Interviewer: What is the target, and where does the binder sit on it?

Designer: It is the phosphocarrier protein HPr from Gammaproteobacteria. The binder, a nanobody, covers a helical face and its adjoining loops. Every structure and outcome here is computed rather than measured, with effects judged from the predicted interface.

Interviewer: The target sequence is: MIQRAVTISAPHGLHTRPAALLVKAAQDFPCTITVLSQGRQASAKSLFRLQTLDLRYGTEITLQAEGEQAEQAIDRLSDMLSDLK

The starting nanobody is: EVQLVESGGGVVQPGGSLRLSCAASGFTFSDSEMYWYRQAAGIERELIAAIVFDGLTGYVDSVKGRFTISRDNSENTMYLQMNSLRAEDTGLYYCAREPEYPYNYLNLDGWIWGQGTLVTVSS

Folding the sequences together gives this model.
Amino acid sequence: MIQRAVTISAPHGLHTRPAALLVKAAQDFPCTITVLSQGRQASAKSLFRLQTLDLRYGTEITLQAEGEQAEQAIDRLSDMLSDLK
Amino acid sequence: EVQLVESGGGVVQPGGSLRLSCAASGFTFSDSEMYWYRQAAGIERELIAAIVFDGLTGYVDSVKGRFTISRDNSENTMYLQMNSLRAEDTGLYYCAREPEYPYNYLNLDGWIWGQGTLVTVSS
Repeated sequence: MIQRAVTISAPHGLHTRPAALLVKAAQDFPCTITVLSQGRQASAKSLFRLQTLDLRYGTEITLQAEGEQAEQAIDRLSDMLSDLK
Repeated sequence: EVQLVESGGGVVQPGGSLRLSCAASGFTFSDSEMYWYRQAAGIERELIAAIVFDGLTGYVDSVKGRFTISRDNSENTMYLQMNSLRAEDTGLYYCAREPEYPYNYLNLDGWIWGQGTLVTVSS
């Protein structure tokens, strides 16, 4: 299991468009990917569940991956999160 | 002016199927996130499904596996194929477009709505 902290840098948070881009990228990996924030969690592969976390600008989250390609998934998603608007 | 016009509603028996359409105009449809909501009598509108600009779809658990959202960017039209309909699916079905601001499906301020098309599932 791989974990990495990431801060949401999108100025308007992880709203529908950037959340969907993250979900699409996460779905390309075979591993289980979970986003943890403020004591709650959601699969990174579920658009609507992910959005329940209310991921605003400046929120620190933890990406958690387990299974095949877990490290690659965390690298890809953390890079994507740093670039999302 | 942004406009959304739903069609395809009607009366069907339980287990039946309907296909709803949402004709869109006044914005760049191919670069938009589109949604279906429904409203039963005396209840707030509830999210059903979404389709993102790149074709990714999402469904609430109550319709997953029974409903399919799709889009035809050349016709500026979104669809909702509803199969295995149940009495609880009865309601007014709206297509919707979120505003350009970064709100998720939980904040409906500024959303653009169609007039709704009525779906009745009854014996």

Numbering runs sequentially along each chain, without an antibody scheme, and residues are the binder's unless assigned to HPr. Each candidate faces the incumbent, the best design so far. How do you rate alanine in place of Pro102?

Designer: Neutral, by prediction, so the start remains the incumbent. This CDR3 proline rests against HPr's His12 and His15. Alanine instead hydrogen-bonds through its backbone to HPr's Thr16, while Tyr101 and Tyr103 take up contact with HPr's His15. The exchange appears to be even.

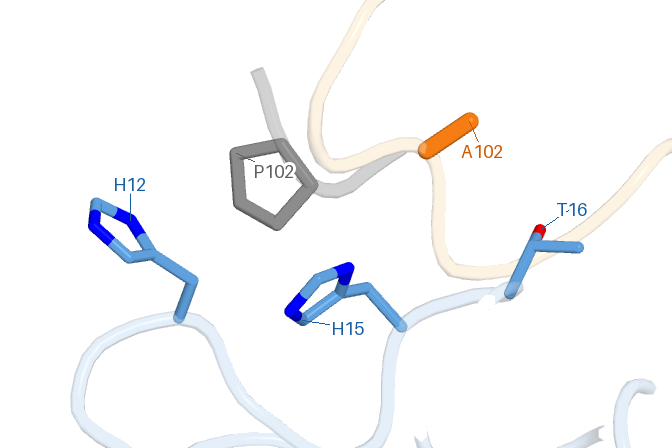
Alanine in place of Pro102, with the old side chain gray, the new one orange, and HPr's His12, His15 and Thr16 blue. These views use one predicted model apiece and draw its polar contacts as dashes; a bond that most other predictions lack is treated as absent in the text.

Interviewer: Suppose the incumbent acquires arginine in place of Glu33 and aspartate in place of Tyr35. Which way does binding move?

Designer: Downward, the prediction says. In CDR1, Glu33 forms a salt bridge with HPr's Arg17, and Tyr35 hydrogen-bonds to HPr's Thr16. The candidate has no reliable pose. Facing arginines may repel, but either mutation could be responsible.

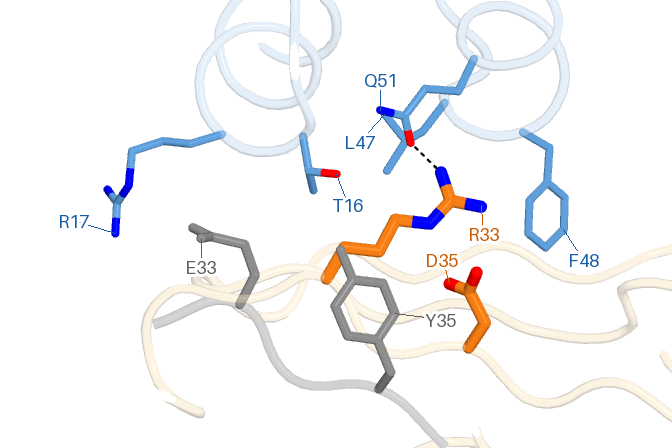
Arginine in place of Glu33 and aspartate in place of Tyr35, with HPr's Thr16 and Arg17.

Interviewer: Is the interaction reinforced by phenylalanine in place of Gly58 and isoleucine in place of Tyr105?

Designer: Yes, the predicted gain is large, and this becomes the incumbent. Gly58 in CDR2 only grazes HPr's Phe48, whereas the new ring lies across HPr's Ala20, Val23, Lys24, Leu47 and Phe48, a largely hydrophobic patch. Ile105 keeps the contact with HPr's Gln51 and adds a hydrogen bond between their backbones. The pose shifts, and Asp31 loses its bonds to HPr's Arg17. Burying the patch plausibly helps, though this candidate cannot separate the mutations.

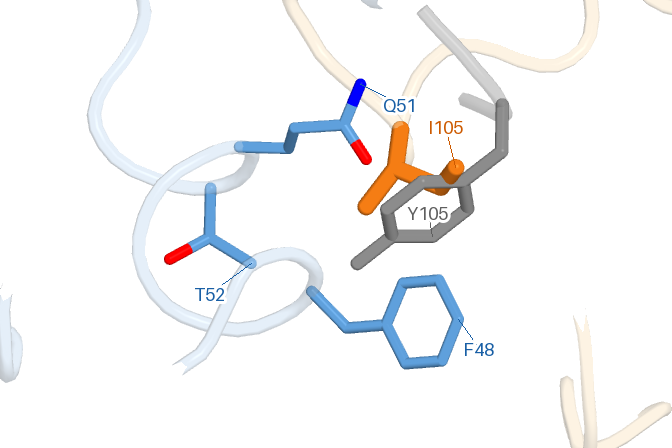
Isoleucine in place of Tyr105, with HPr's Phe48, Gln51 and Thr52.

Interviewer: Could glutamine in place of Glu33, phenylalanine in place of Tyr103 and aspartate in place of Asn104 weaken the interaction?

Designer: Yes, weaker binding is expected. Position 33 still touches HPr's Thr16, but the ring at 103 leaves HPr's His15, Asp54 and Arg56 for its Gln51. Position 104 loses its hydrogen bond to HPr's Asp54. Aspartate lacks asparagine's donor group and may be repelled there, although its share of the loss is uncertain.

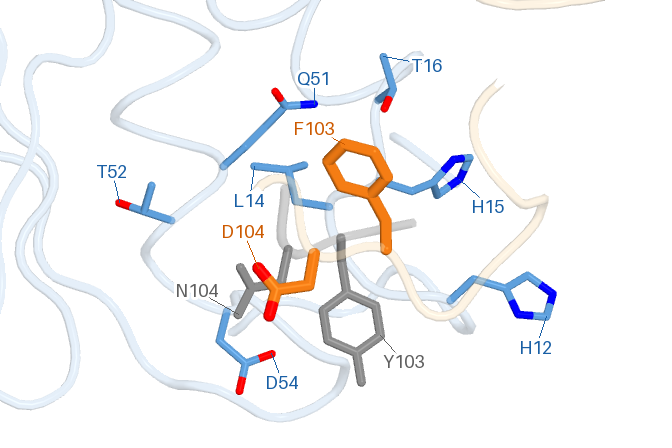
Phenylalanine in place of Tyr103 and aspartate in place of Asn104, with HPr's His15, Gln51 and Asp54.

Interviewer: Do leucine in place of Phe53, asparagine in place of Glu98 and methionine in place of Asn104 undermine what the incumbent does well?

Designer: Yes, severely, as modelled. In the incumbent, Phe53 leans on HPr's Arg17, while Glu98 and Asn104 hydrogen-bond to HPr's Thr16 and Asp54 respectively. A shorter side chain at 98 and a nonpolar one at 104 could break those bonds, but no dependable pose emerges to show it.

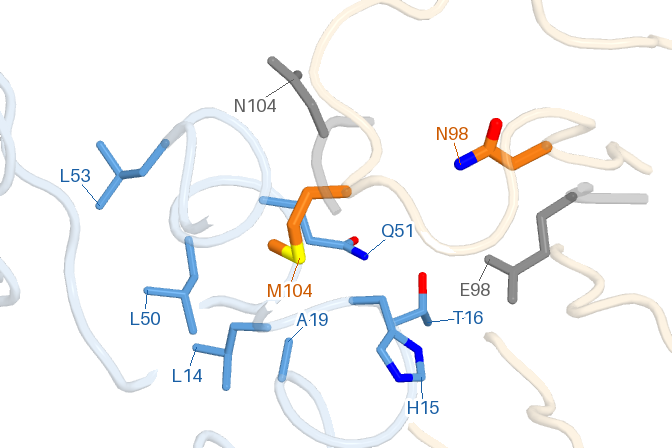
Methionine in place of Asn104 and asparagine in place of Glu98, with HPr's His15, Thr16 and Gln51.

Interviewer: Is glutamine in place of Asn104 an upgrade?

Designer: No, it is a large predicted downgrade. The hydrogen bond to HPr's Asp54 disappears, and glutamine finds no lasting partner. The backbone bonds from Pro102 and Ile105 to HPr's Thr16 and Gln51 go too. Since glutamine offers the same amide one carbon farther out, I infer that this part of CDR3 needs an exact reach.

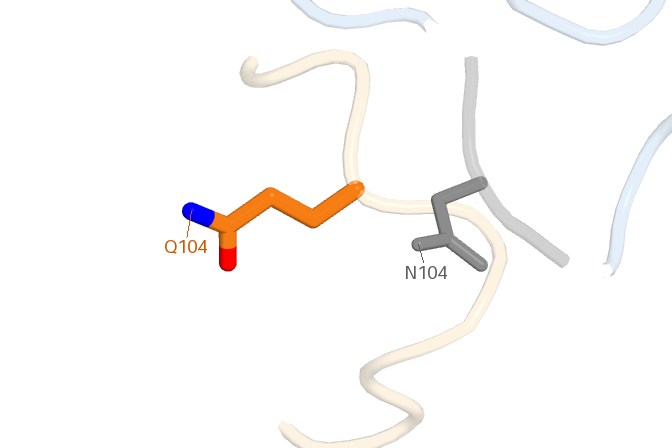
Glutamine in place of Asn104, with the old binder laid onto the new pose.

Interviewer: How do you rate valine in place of Phe58, serine in place of Tyr103 and valine in place of Ile105?

Designer: Very harmful, by prediction, and the candidate cannot be placed with confidence. All three side chains shrink, putting at risk the cover over the hydrophobic patch, the packing on HPr's His15, Asp54 and Arg56, and the contact with HPr's Gln51. None can be singled out.

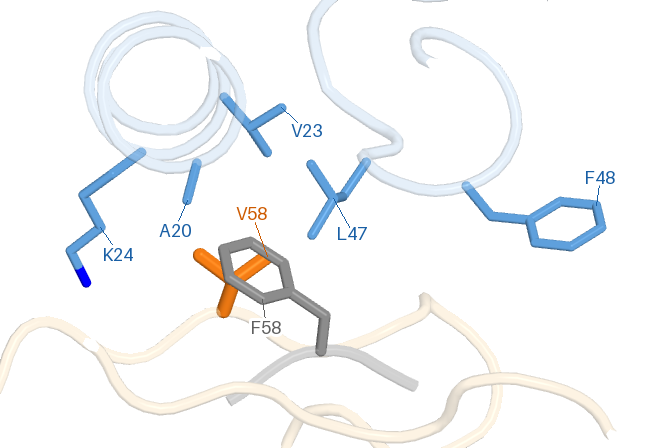
Valine in place of Phe58, with HPr's Ala20, Val23, Lys24, Leu47 and Phe48.

Interviewer: With glycine in place of Ala50 and asparagine in place of Phe58, where would binding go?

Designer: Far downward, as computed. Without its methyl group, position 50 in CDR2 hardly reaches HPr's Phe48. Asn58 retains HPr's Leu47 and Phe48 but gives up its Ala20, Val23 and Lys24. Both mutations remove nonpolar surface, and a new salt bridge from the binder's Asp54 to HPr's Lys24 apparently cannot compensate.

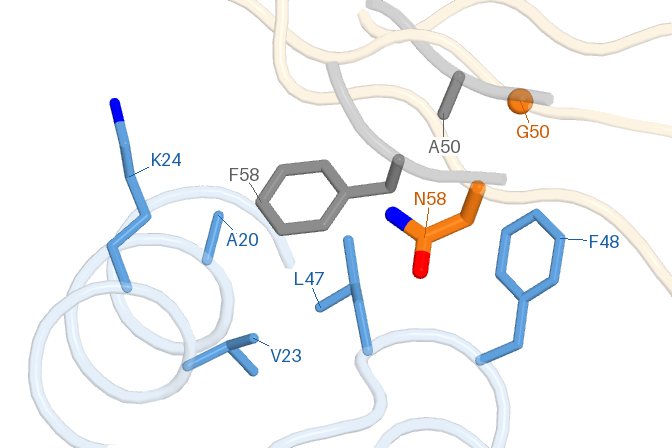
Asparagine in place of Phe58 and glycine in place of Ala50, with HPr's Ala20, Leu47 and Phe48.

Interviewer: Is the interaction likely to be reinforced by asparagine in place of Ile105?

Designer: No, it is predicted to stay about as it is, so isoleucine remains. Asparagine trades the packing and backbone pairing with HPr's Gln51 for hydrogen bonds to the backbone of HPr's Gln51 and Leu53. Other contacts come and go. This position seems able to use either polar or nonpolar chemistry.

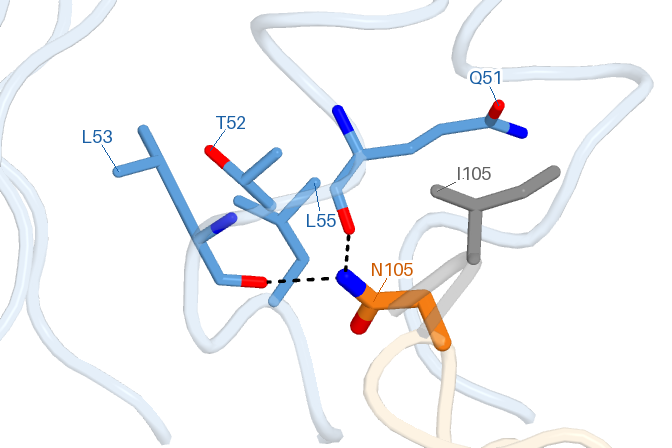
Asparagine in place of Ile105, with HPr's Gln51, Thr52 and Leu53, and the old binder laid onto the new pose.

Interviewer: Could glutamine in place of Glu33, aspartate in place of Pro99 and threonine in place of Pro102 weaken it?

Designer: Unlikely; they are predicted to strengthen it, and all three carry forward. Gln33 touches HPr's Thr16 as glutamate does, and position 99 has no stable target contact either way. Thr102 keeps the backbone pairing with HPr's Thr16 and adds another hydrogen bond to it. Replacing proline frees a backbone NH and may let the loop settle, but the credit belongs to the set.

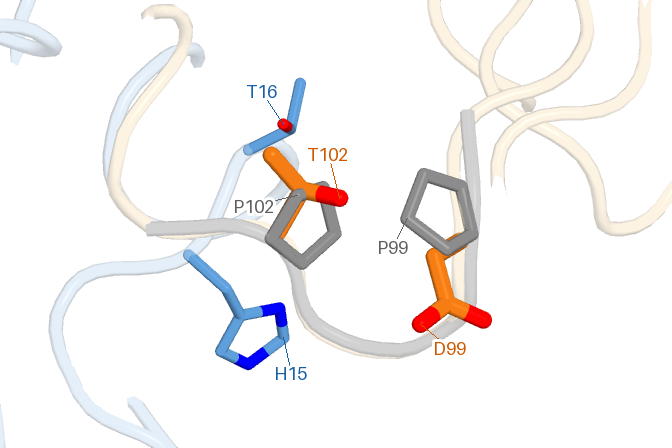
Threonine in place of Pro102 and aspartate in place of Pro99, with HPr's His15 and Thr16.

Interviewer: Does serine in place of Tyr101 undermine this incumbent?

Designer: Yes, predicted binding falls sharply. The tyrosine lies against HPr's His12 and His15, which serine scarcely reaches, and Thr102 loses a hydrogen bond to HPr's Thr16. The broad ring probably both covers the histidines and steadies its neighbour.

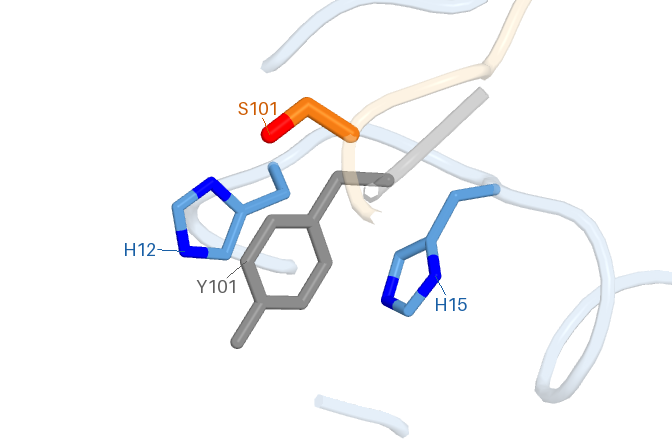
Serine in place of Tyr101, with HPr's His12 and His15.

Interviewer: Is glycine in place of Phe58 an upgrade?

Designer: No, it is a steep downgrade in the prediction. Contact across the hydrophobic patch dwindles to a brush with HPr's Phe48, and Tyr35 and Thr57 lose their hydrogen bonds to HPr's Thr16 and Lys24. Because this mutation comes alone, it shows that the modelled interface depends heavily on Phe58.

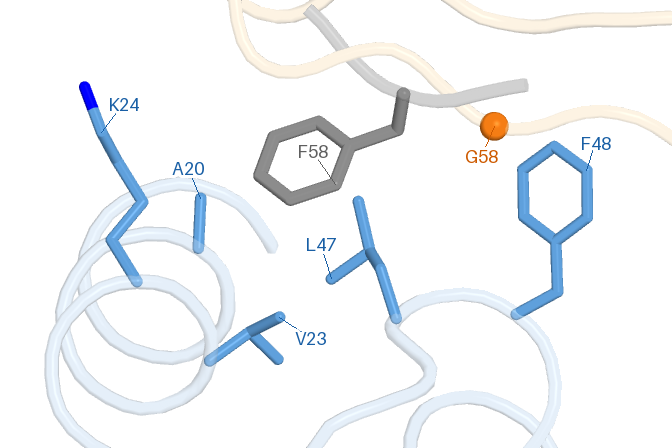
Glycine in place of Phe58, with HPr's Ala20, Val23, Lys24, Leu47 and Phe48.

Interviewer: Rate leucine in place of Phe58 together with glutamate in place of Thr102.

Designer: Very harmful to predicted binding. Glu102 preserves the backbone bonds to HPr's Thr16 and adds one to its Gln51. Leu58 covers only HPr's Leu47 and Phe48, and Thr57 loses its bond to HPr's Lys24. Hydrophobicity without the ring's reach may be insufficient, though the added charge could also contribute.

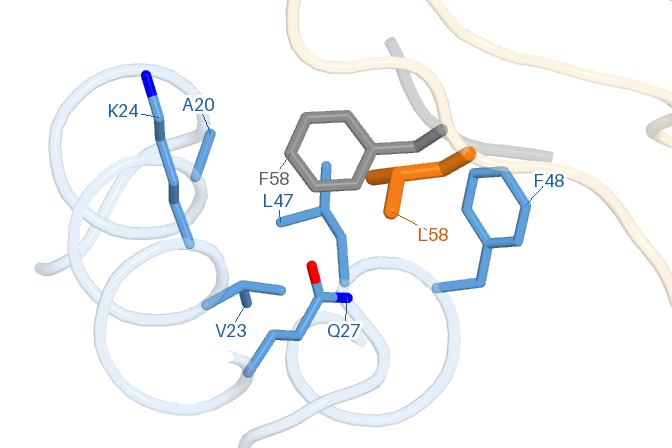
Leucine in place of Phe58, with HPr's Ala20, Val23, Lys24, Leu47 and Phe48.

Interviewer: Imagine phenylalanine in place of Asp54, tyrosine in place of Leu56 and leucine in place of Phe58. Which way does binding move?

Designer: A long way down, as modelled. Position 54 goes from skimming HPr's Leu21 to packing against its Ala20, Leu21 and Lys24. Position 56 swaps contact with HPr's Lys24 for a hydrogen bond to its Gln27. Leu58 again reaches only HPr's Leu47 and Phe48. Rings elsewhere in CDR2 do not appear to substitute for the one at 58.

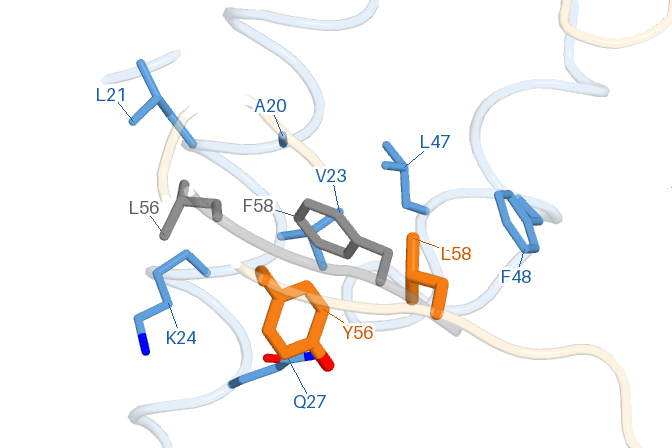
Leucine in place of Phe58 and tyrosine in place of Leu56, with HPr's Lys24, Gln27, Leu47 and Phe48.

Interviewer: Is the interaction reinforced by serine in place of Phe53?

Designer: Yes, by prediction, and this becomes the incumbent. The phenylalanine rests on HPr's Arg17, while serine hardly meets it, and Leu56 gains contact with HPr's Ala20. A small polar residue may let CDR2 sit more comfortably, but the contacts do not fully explain the gain.

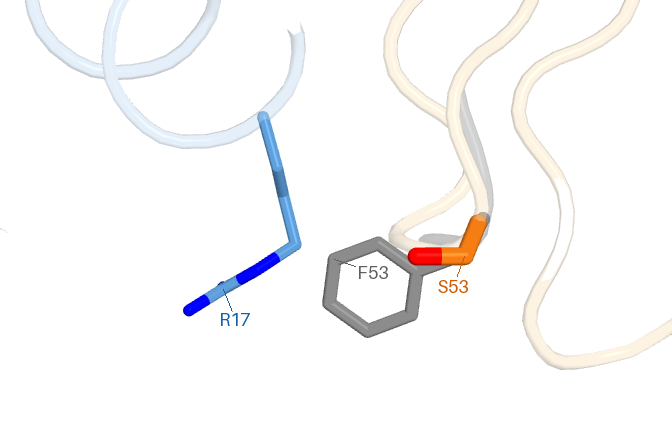
Serine in place of Phe53, with HPr's Arg17.

Interviewer: Could asparagine in place of Val52, glycine in place of Phe58 and glycine in place of Thr102 weaken binding?

Designer: Yes, a large loss is expected, with no trustworthy pose. Val52 and Phe58 both cover HPr's Ala20 in the incumbent, and Thr102 bonds to HPr's Thr16. Glycine at 58 is already costly alone; polarity at 52 and flexibility at 102 may add to that.

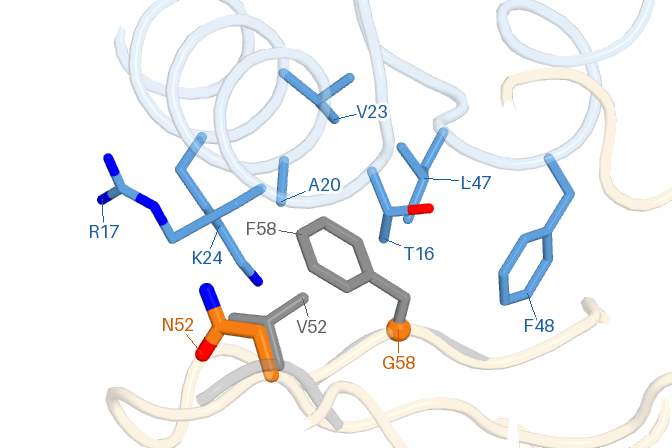
Glycine in place of Phe58 and asparagine in place of Val52, laid onto the earlier design's pose, with HPr's Ala20, Val23 and Phe48.

Interviewer: Do methionine in place of Phe58, lysine in place of Glu98 and glycine in place of Thr102 undermine the incumbent?

Designer: Yes, greatly, as computed, and the new contacts are too uncertain to describe. A flexible chain replaces the flat ring on the hydrophobic patch, and two hydrogen-bonding partners of HPr's Thr16 change, one reversing its charge. Any of these could matter.

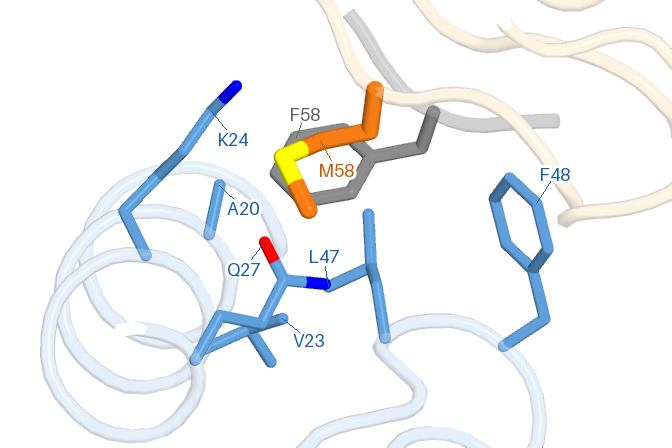
Methionine in place of Phe58, with HPr's Ala20, Val23, Lys24, Leu47 and Phe48.

Interviewer: Which design is best overall?

Designer: The one carrying Gln33, Ser53, Phe58, Asp99, Thr102 and Ile105. It has a confidently modelled interface and is predicted to bind far better than the start. Its sequence is: EVQLVESGGGVVQPGGSLRLSCAASGFTFSDSQMYWYRQAAGIERELIAAIVSDGLTFYVDSVKGRFTISRDNSENTMYLQMNSLRAEDTGLYYCAREDEYTYNILNLDGWIWGQGTLVTVSS

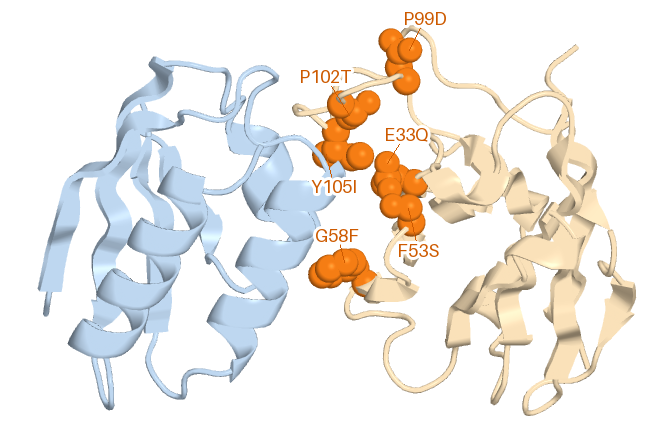
The whole final complex, with HPr pale blue, the binder pale orange, and side chains that differ from the start as orange spheres.

Interviewer: What does this target want from a binder?

Designer: The predictions favor phenylalanine at 58, spanning HPr's helices from its Ala20 to its Phe48, with the binder's nonpolar Leu47, Ala50, Val52, Leu56 and Val60 around it. In CDR3 they favor tyrosine at 101 against HPr's histidines and asparagine at 104 facing HPr's Asp54. Tyr103's packing and the hydrogen bonds from Tyr35, Glu98 and the backbone of 102 to HPr's Thr16 look worth keeping, though that evidence comes mostly from combined mutations. Position 105 accepts isoleucine or asparagine, and 53 does better with serine than phenylalanine. The predictions disfavor smaller or nonaromatic residues at 58, losing the ring at 101, and lengthening the side chain at 104 by even one carbon.